# Editing a minibinder against a Methanosarcina PRC-barrel domain protein

Target, a PRC-barrel domain containing protein from Methanosarcina sp.: MSKEFARNLFNKQVMATDGTEIGTLSNIVVEIKGGSIIDMLVAPNPNFDTSKYRKANNFILIPFDSVSAIKDYIIIDKMKARA

Starting minibinder: DEIGFNFPEALKNFLGGDGNVQIVNRKNGHKTIDLHQLRKNPSEYIKDKKERKKIKKAFKKVRKLAKKKKIDEKELEKEAEKLRKLLEKALQ

Predicted structure:
């Protein structure tokens, strides 16, 4: 079940547990030694305040550890996601 | 962990769809490598010609498996892990 969701992960909407719509998943960062996901590169919605987040070019970096669920949306905990 | 997302799943999304993946070796600091760019221009990232050849073959194998209508998950995971190890060695 969860592995089949990974097939559709890219371009999924990213939302916080409090219902805030954050943006769209654009990329992921994988640590090659262990093969684990470290970060998500999220294209933020125009109205989303990105000031508290790590940034790379036009994306914000959200640690994968902040993900609480992956269903129709990727759900994250904002407190874990902030820099 | 049990969200079930790791390098084989990332490759399945990347090579079977429109996604992209960045890879990092933490021992090299914060350098990330765009997997799409590495596949397109491997000589920019990997100097050893024999390693580039092995990696090119491994990418082709994973891509072929990932694009099937019915994905053989076990075989894809096996080949994706081979690719991960090759990349780890080549990008040290």
């Amino acid at each position: 079940m969860s592995k089949e969701f990974a097939r559709n992960l890219f371009n999924k909407q990213v939302m916080a547990t409090d219902g805030t719509e954050i943006g769209t998943l654009s990329n992921i960062v994988v640590e090659i030694k262990g093969g684990s996901i470290i970060d998500m590169l999220v294209a933020p919605n125009p109205n989303f305040d990105t000031s508290k987040y790590r940034k790379a070019n036009n994306f914000i970096l959200i640690p994968f550890d902040s993900v609480s669920a992956i269903k129709d949306y990727i759900i994250i905990d904002k407190m874990k996601a902030r820099a | 962990d049990e969200i079930g997302f790791n390098f084989p799943e990332a490759l399945k999304n990347f090579l079977g769809g429109d996604g992209n993946v960045q890879i990092v070796n933490r021992k090299n600091g914060h350098k990330t490598i765009d997997l799409h760019q590495l596949r397109k221009n491997p000589s920019e990232y990997i100097k050893d010609k024999k390693e580039r050849k092995k990696i090119k073959k491994a990418f082709k194998k994973v891509r072929k498996l990932a694009k099937k209508k019915k994905i053989d998950e076990k075989e894809l995971e096996k080949e994706a892990e081979k690719l991960r190890k090759l990349l780890e060695k080549a990008l040290q």

All structures and binding changes described here are computational predictions, not experimental observations.

## F14W+I23A

F14W+I23A is predicted to diminish binding. In the starting design, F14 in the binder's first helix grazes target F10, and I23 in its first strand grazes target V30 and I32. The variant cannot be placed reliably on the target, so contacts cannot explain the loss. The starting design remains the current lead.

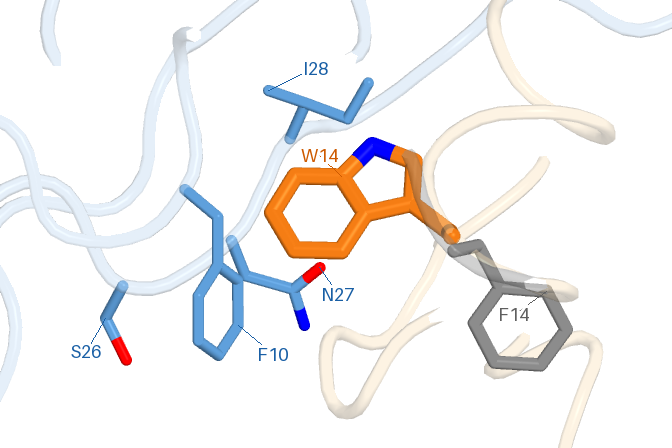
F14W near target F10, S26, N27 and I28, with the old side chain gray, the new one orange and target residues blue. These views use one predicted model apiece and draw its polar contacts as dashes; the description keeps to bonds found in a majority of the models.

## E9L

E9L is predicted to boost binding and becomes the current lead. The glutamate in the first helix only brushes target K3, whereas leucine rests against target L9, plausibly a better match for that nonpolar surface. Binder F5 and N20 also gain backbone hydrogen bonds to target I37 and I28, although binder V21 loses contacts.

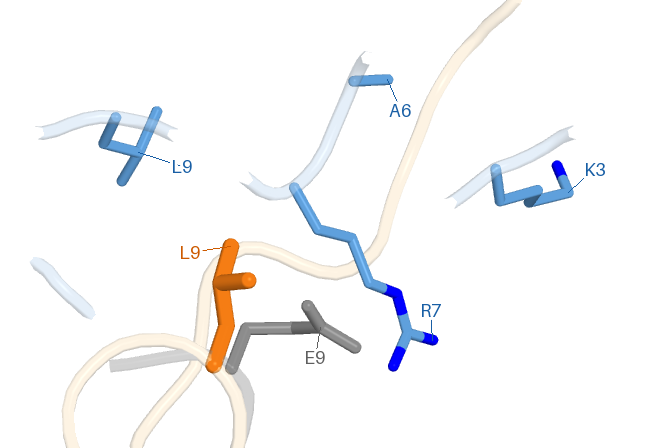
E9L near target K3, A6, R7 and L9.

## R84M

R84M is predicted to bind much more weakly and is dropped. From the fourth helix, arginine lies against target I32 and hydrogen-bonds to the backbone of target I32 and K33. Methionine cannot donate such bonds and only skims this loop, which probably costs the binder an anchor.

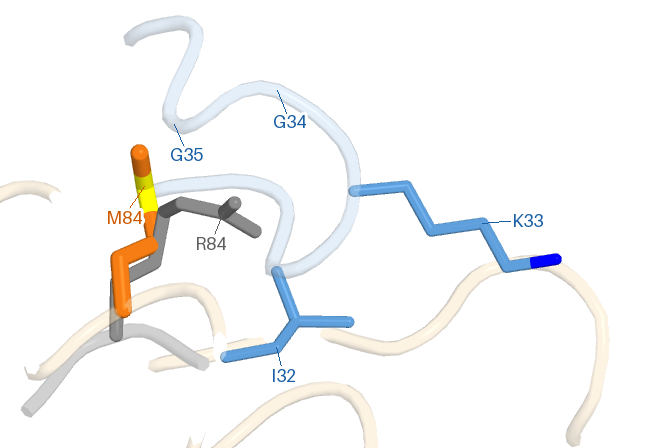
R84M near target I32, K33, G34 and G35.

## I23F+V24I

I23F+V24I ranks worse, leaving the current lead unchanged. Both edits enlarge side chains in the first strand. F23 presses on target V30 and I32, while I24 adds target V29 and keeps the backbone bonds to V30 and I32. Elsewhere, binder F5 and N20 lose hydrogen bonds, so the added bulk may disturb the wider fit.

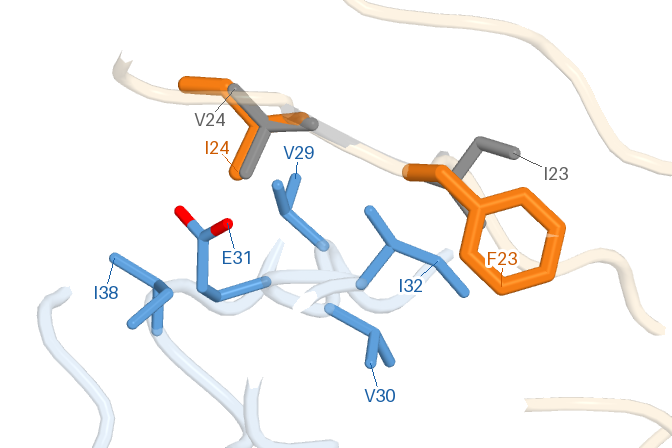
I23F+V24I near target V29, V30, E31, I32 and I38.

## F7M

F7M is predicted to impair binding and is set aside. In the first helix, methionine retains phenylalanine's contacts with target V30 and G35, including the backbone bond to G35. The losses lie elsewhere: binder F5's bond to target I37 and binder L87's contact with target I32. The local contacts offer no clear explanation.

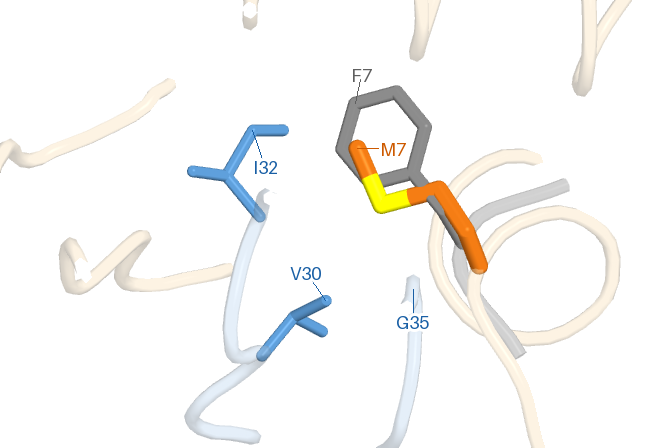
F7M near target V30, I32 and G35.

## F7Q+I23K

F7Q+I23K is far less likely to bind, by the model, and is discarded. No dependable bound arrangement emerges. The edits put a polar amide and a positive charge where nonpolar residues faced target V30 and I32. Burying these groups may be costly, but their separate effects are unknown.

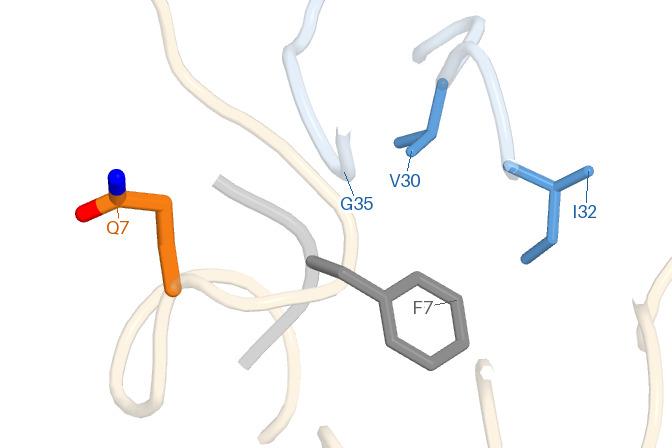
F7Q near target V30, I32 and G35, with the variant laid onto the earlier design's pose.

## I3F+F5M

I3F+F5M ranks about the same, so the current lead stays. In the binder's opening loop, I3 hardly reaches the target, whereas F3 spreads over target F64 and V67 through I70. M5 keeps phenylalanine's nonpolar partners, target L9, I37, F64 and I70, but loses the backbone bond to I37. Gains and losses may cancel.

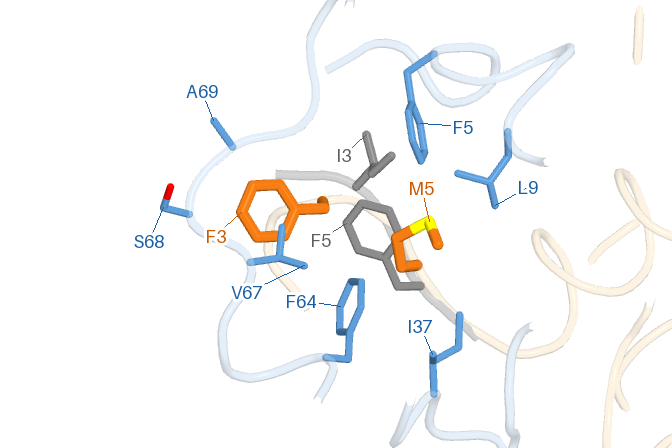
I3F+F5M near target F5, L9, I37, F64, V67, S68 and A69.

## F7T+E73Q

F7T+E73Q leaves predicted binding essentially unchanged and is not kept. The smaller T7 gives up target V30, and Q73 in the fourth helix makes only a glancing new contact with target M1. The binder shifts, with its P8 and A10 bonding to the backbone of target G35 and its L11 covering V30. These substitutes may compensate for the missing ring.

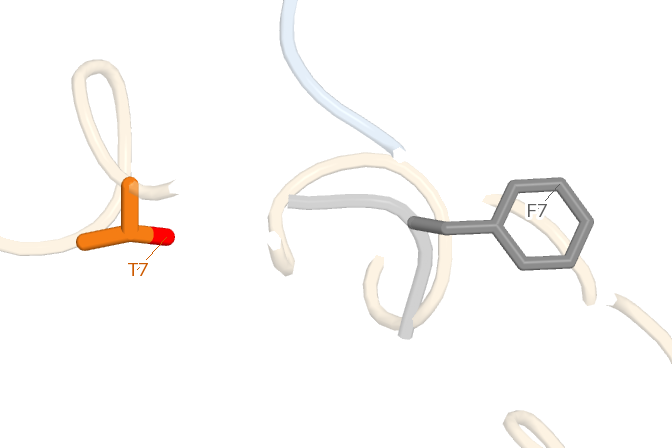
F7T with the old binder laid onto the new pose, where no target residue is close enough to be drawn.

## N13Q+E88A

N13Q+E88A is predicted to bind more tightly and becomes the current lead. In the first helix, Q13 keeps asparagine's contact with target F10 and hydrogen bond to the target L9 backbone, while adding target N8 and a bond to the R7 backbone. In the fourth helix, A88 meets target I32 where glutamate met K33. Binder E2 also gains a salt bridge to target R7. Glutamine's longer reach may help, but neither edit is tested alone.

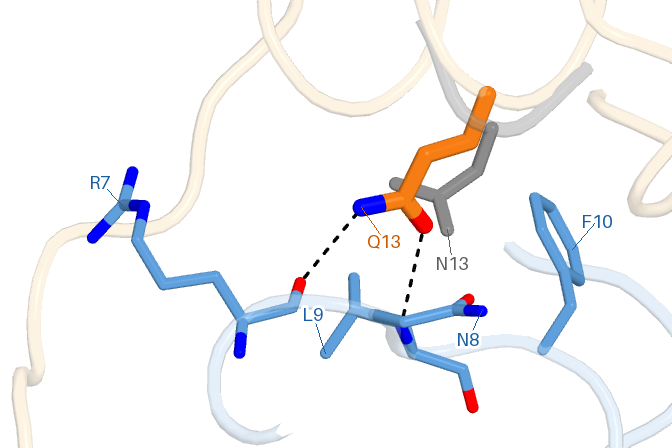
N13Q near target R7, N8, L9 and F10.

## G19M+A88E

G19M+A88E ranks worse and is not carried forward. In the first strand, G19 just grazes target F10, whereas methionine reaches target L9, L25, N27 and I28. The restored E88 touches target I32 and K33. However, binder F5 loses target R7 and L9, and binder Q13 loses F10, so the new contacts may displace useful ones.

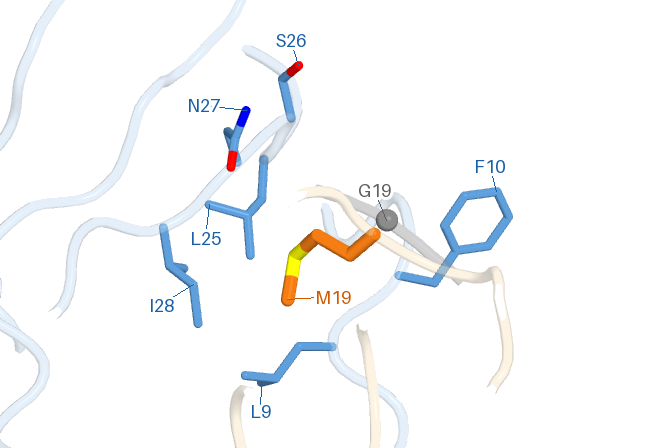
G19M near target L9, F10, L25, S26, N27 and I28.

## F5P+D18E

F5P+D18E is predicted to diminish binding, and the current lead stands. P5 keeps target F64 and I70 and gains I37, but gives up R7 and L9. In its loop, binder E18 preserves aspartate's contacts with target F10 and N11. This makes the short, rigid proline the likelier cause, though it is not isolated.

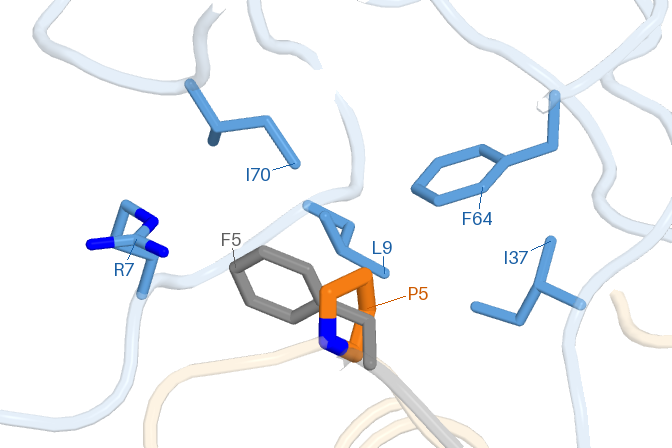
F5P near target R7, L9, I37, F64 and I70.

## E2P+D34S

E2P+D34S makes no appreciable difference to predicted binding and is not adopted. Proline removes the opening loop's salt bridge to target R7, while binder loop position 34 has no lasting target contact before or after. The salt bridge therefore seems to contribute little.

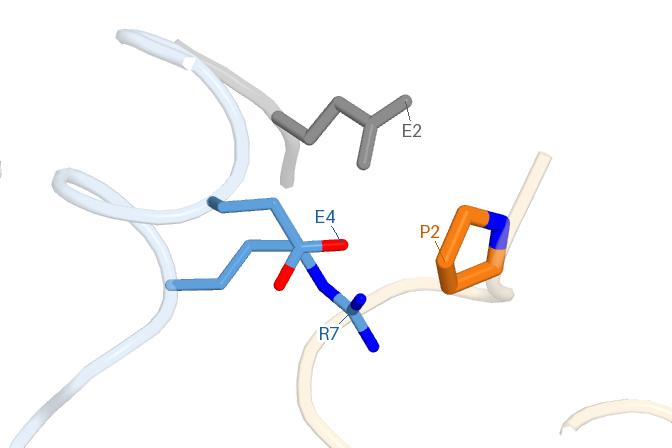
E2P near target E4 and R7, with the old binder laid onto the new pose.

## I3S+V24T

I3S+V24T is predicted to improve binding and takes over as the current lead. Neither I3 nor S3 holds a stable target contact. T24 retains valine's contact with target E31 and its backbone bonds to V30 and I32. Contacts do not explain the gain, although polar side chains may suit a free loop position and a spot beside glutamate.

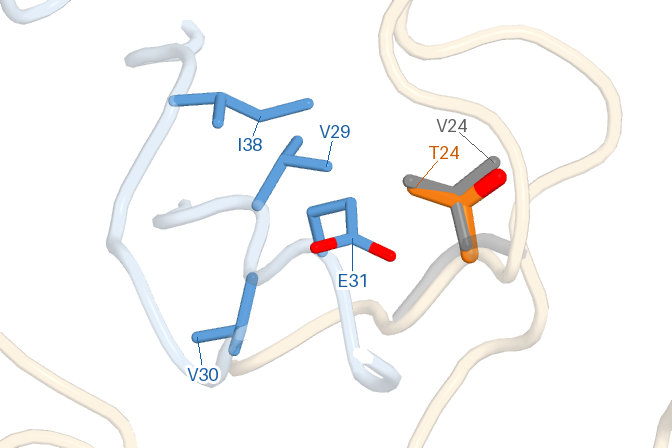
V24T near target V29, V30, E31 and I38.

## G17Y+N20P

G17Y+N20P is predicted to bind far more weakly and is dropped. Binder loop position 17 stays clear of the target with either residue. P20 touches target F10 and N27 but loses the backbone bond to I28, and binder F5 leaves target F64 and I70. Proline lacks a backbone NH and may disrupt the strand pairing, though tyrosine could also contribute.

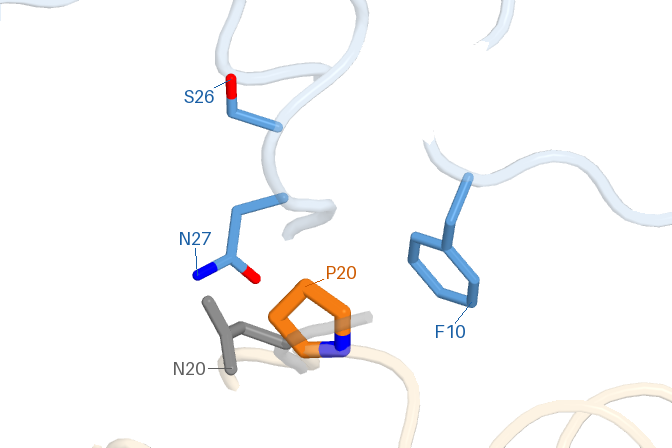
N20P near target F10, S26 and N27.

## F5E+G17Y

F5E+G17Y is less likely to bind, by the model, so the current lead holds. E5 abandons target L9, F64 and I70, a nonpolar patch poorly suited to a charge. Y17 reaches target N8, but binder Q13 and D18 both lose target F10. Either change could account for the decline.

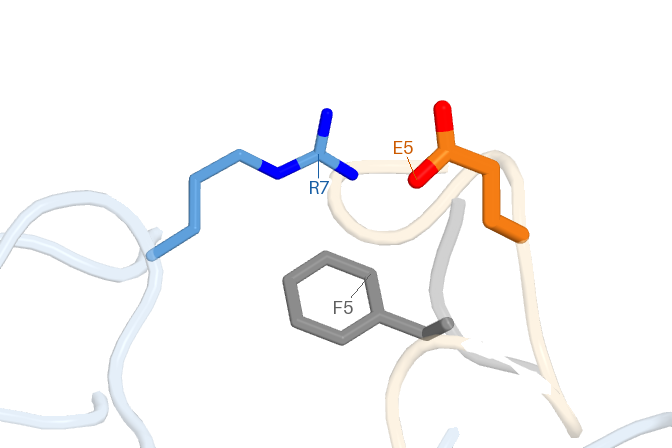
F5E near target R7, with the old binder laid onto the new pose.

## P8A+G17Y

P8A+G17Y ranks much worse and is discarded. Position 8 in the first helix has no persistent target contact as proline or alanine. Y17 lies against target N8 and F10, while binder Q13 and D18 again lose F10. The loop may need glycine's small size or flexibility, although G17Y never appears alone.

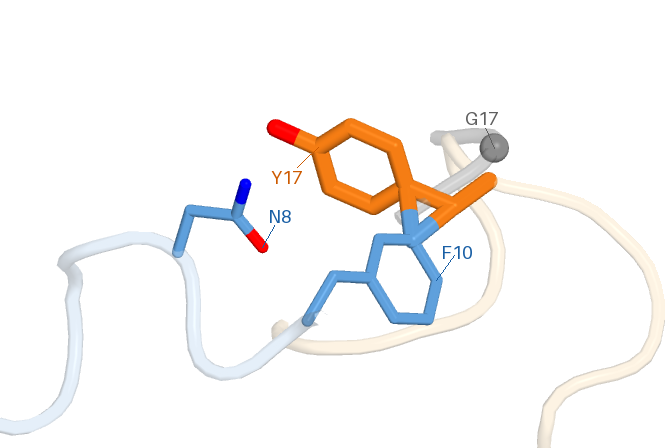
G17Y near target N8 and F10.

## F5E+N6D

F5E+N6D is predicted to impair binding and is not kept. E5 trades the nonpolar patch for a salt bridge to target K3. Next door, N6 only brushes the target, whereas D6 settles against target S36 and I37 and bonds to the I37 backbone. These polar gains apparently do not replace phenylalanine's packing.

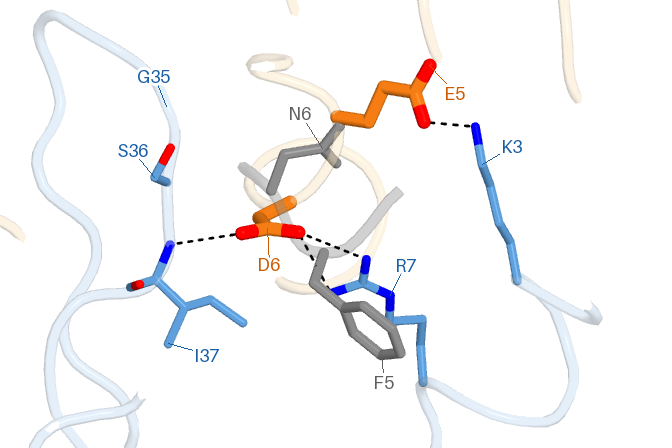
F5E+N6D near target K3, R7, G35, S36 and I37, with the old binder laid onto the new pose.

## F5M+G19V

F5M+G19V ranks about level with the current lead, which is retained. M5 keeps target F64 and I70 but loses L9. V19 reaches target K12, L25 and I28, which glycine does not, while binder Q13 loses its bond to the target R7 backbone. The exchanges seem to balance.

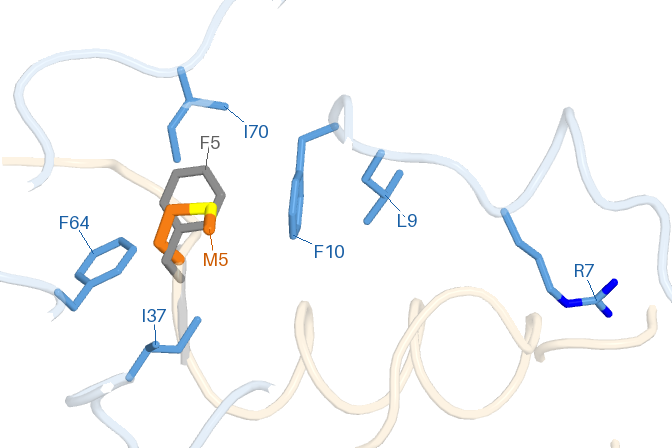
F5M near target R7, L9, F10, I37, F64 and I70.

## The final design

The best design overall carries I3S+E9L+N13Q+V24T+E88A. It ranks far better than the starting design, and its interface is predicted with confidence.

Final sequence: DESGFNFPLALKQFLGGDGNVQITNRKNGHKTIDLHQLRKNPSEYIKDKKERKKIKKAFKKVRKLAKKKKIDEKELEKEAEKLRKLLAKALQ

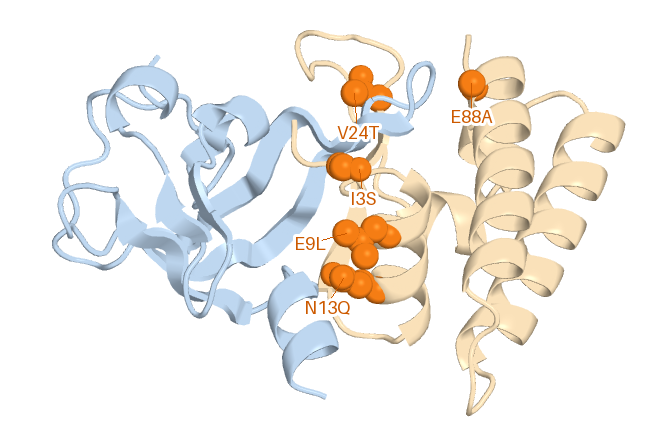
The final complex, with the target pale blue, the binder pale orange and side chains that differ from the start as orange spheres.

## What this target wants from a binder

The predictions favor a binder strand whose N20, Q22 and T24 pair backbone to backbone with target I28, V30 and I32. Nonpolar binder residues F7, I23, L87 and A88 gather around target I32, and R84 supplies hydrogen bonds to the backbone of that target loop.

Binder position 5 suits a large nonpolar side chain facing target L9, F64 and I70, with methionine apparently tolerated. Leucine is favored over glutamate at binder position 9. Q13 offers a long amide that reaches the backbone of target R7 and L9, and it joins binder D18 and V21 around target F10. Q13, A88, S3 and T24 are each supported only as part of a pair.

The predictions disfavor methionine at binder positions 7 and 84. On evidence from paired edits, they also disfavor glutamate or proline at 5, tyrosine at 17, methionine at 19, proline at 20 and replacing I23. Extra contacts alone do not ensure tighter predicted binding, especially when existing ones are lost in exchange.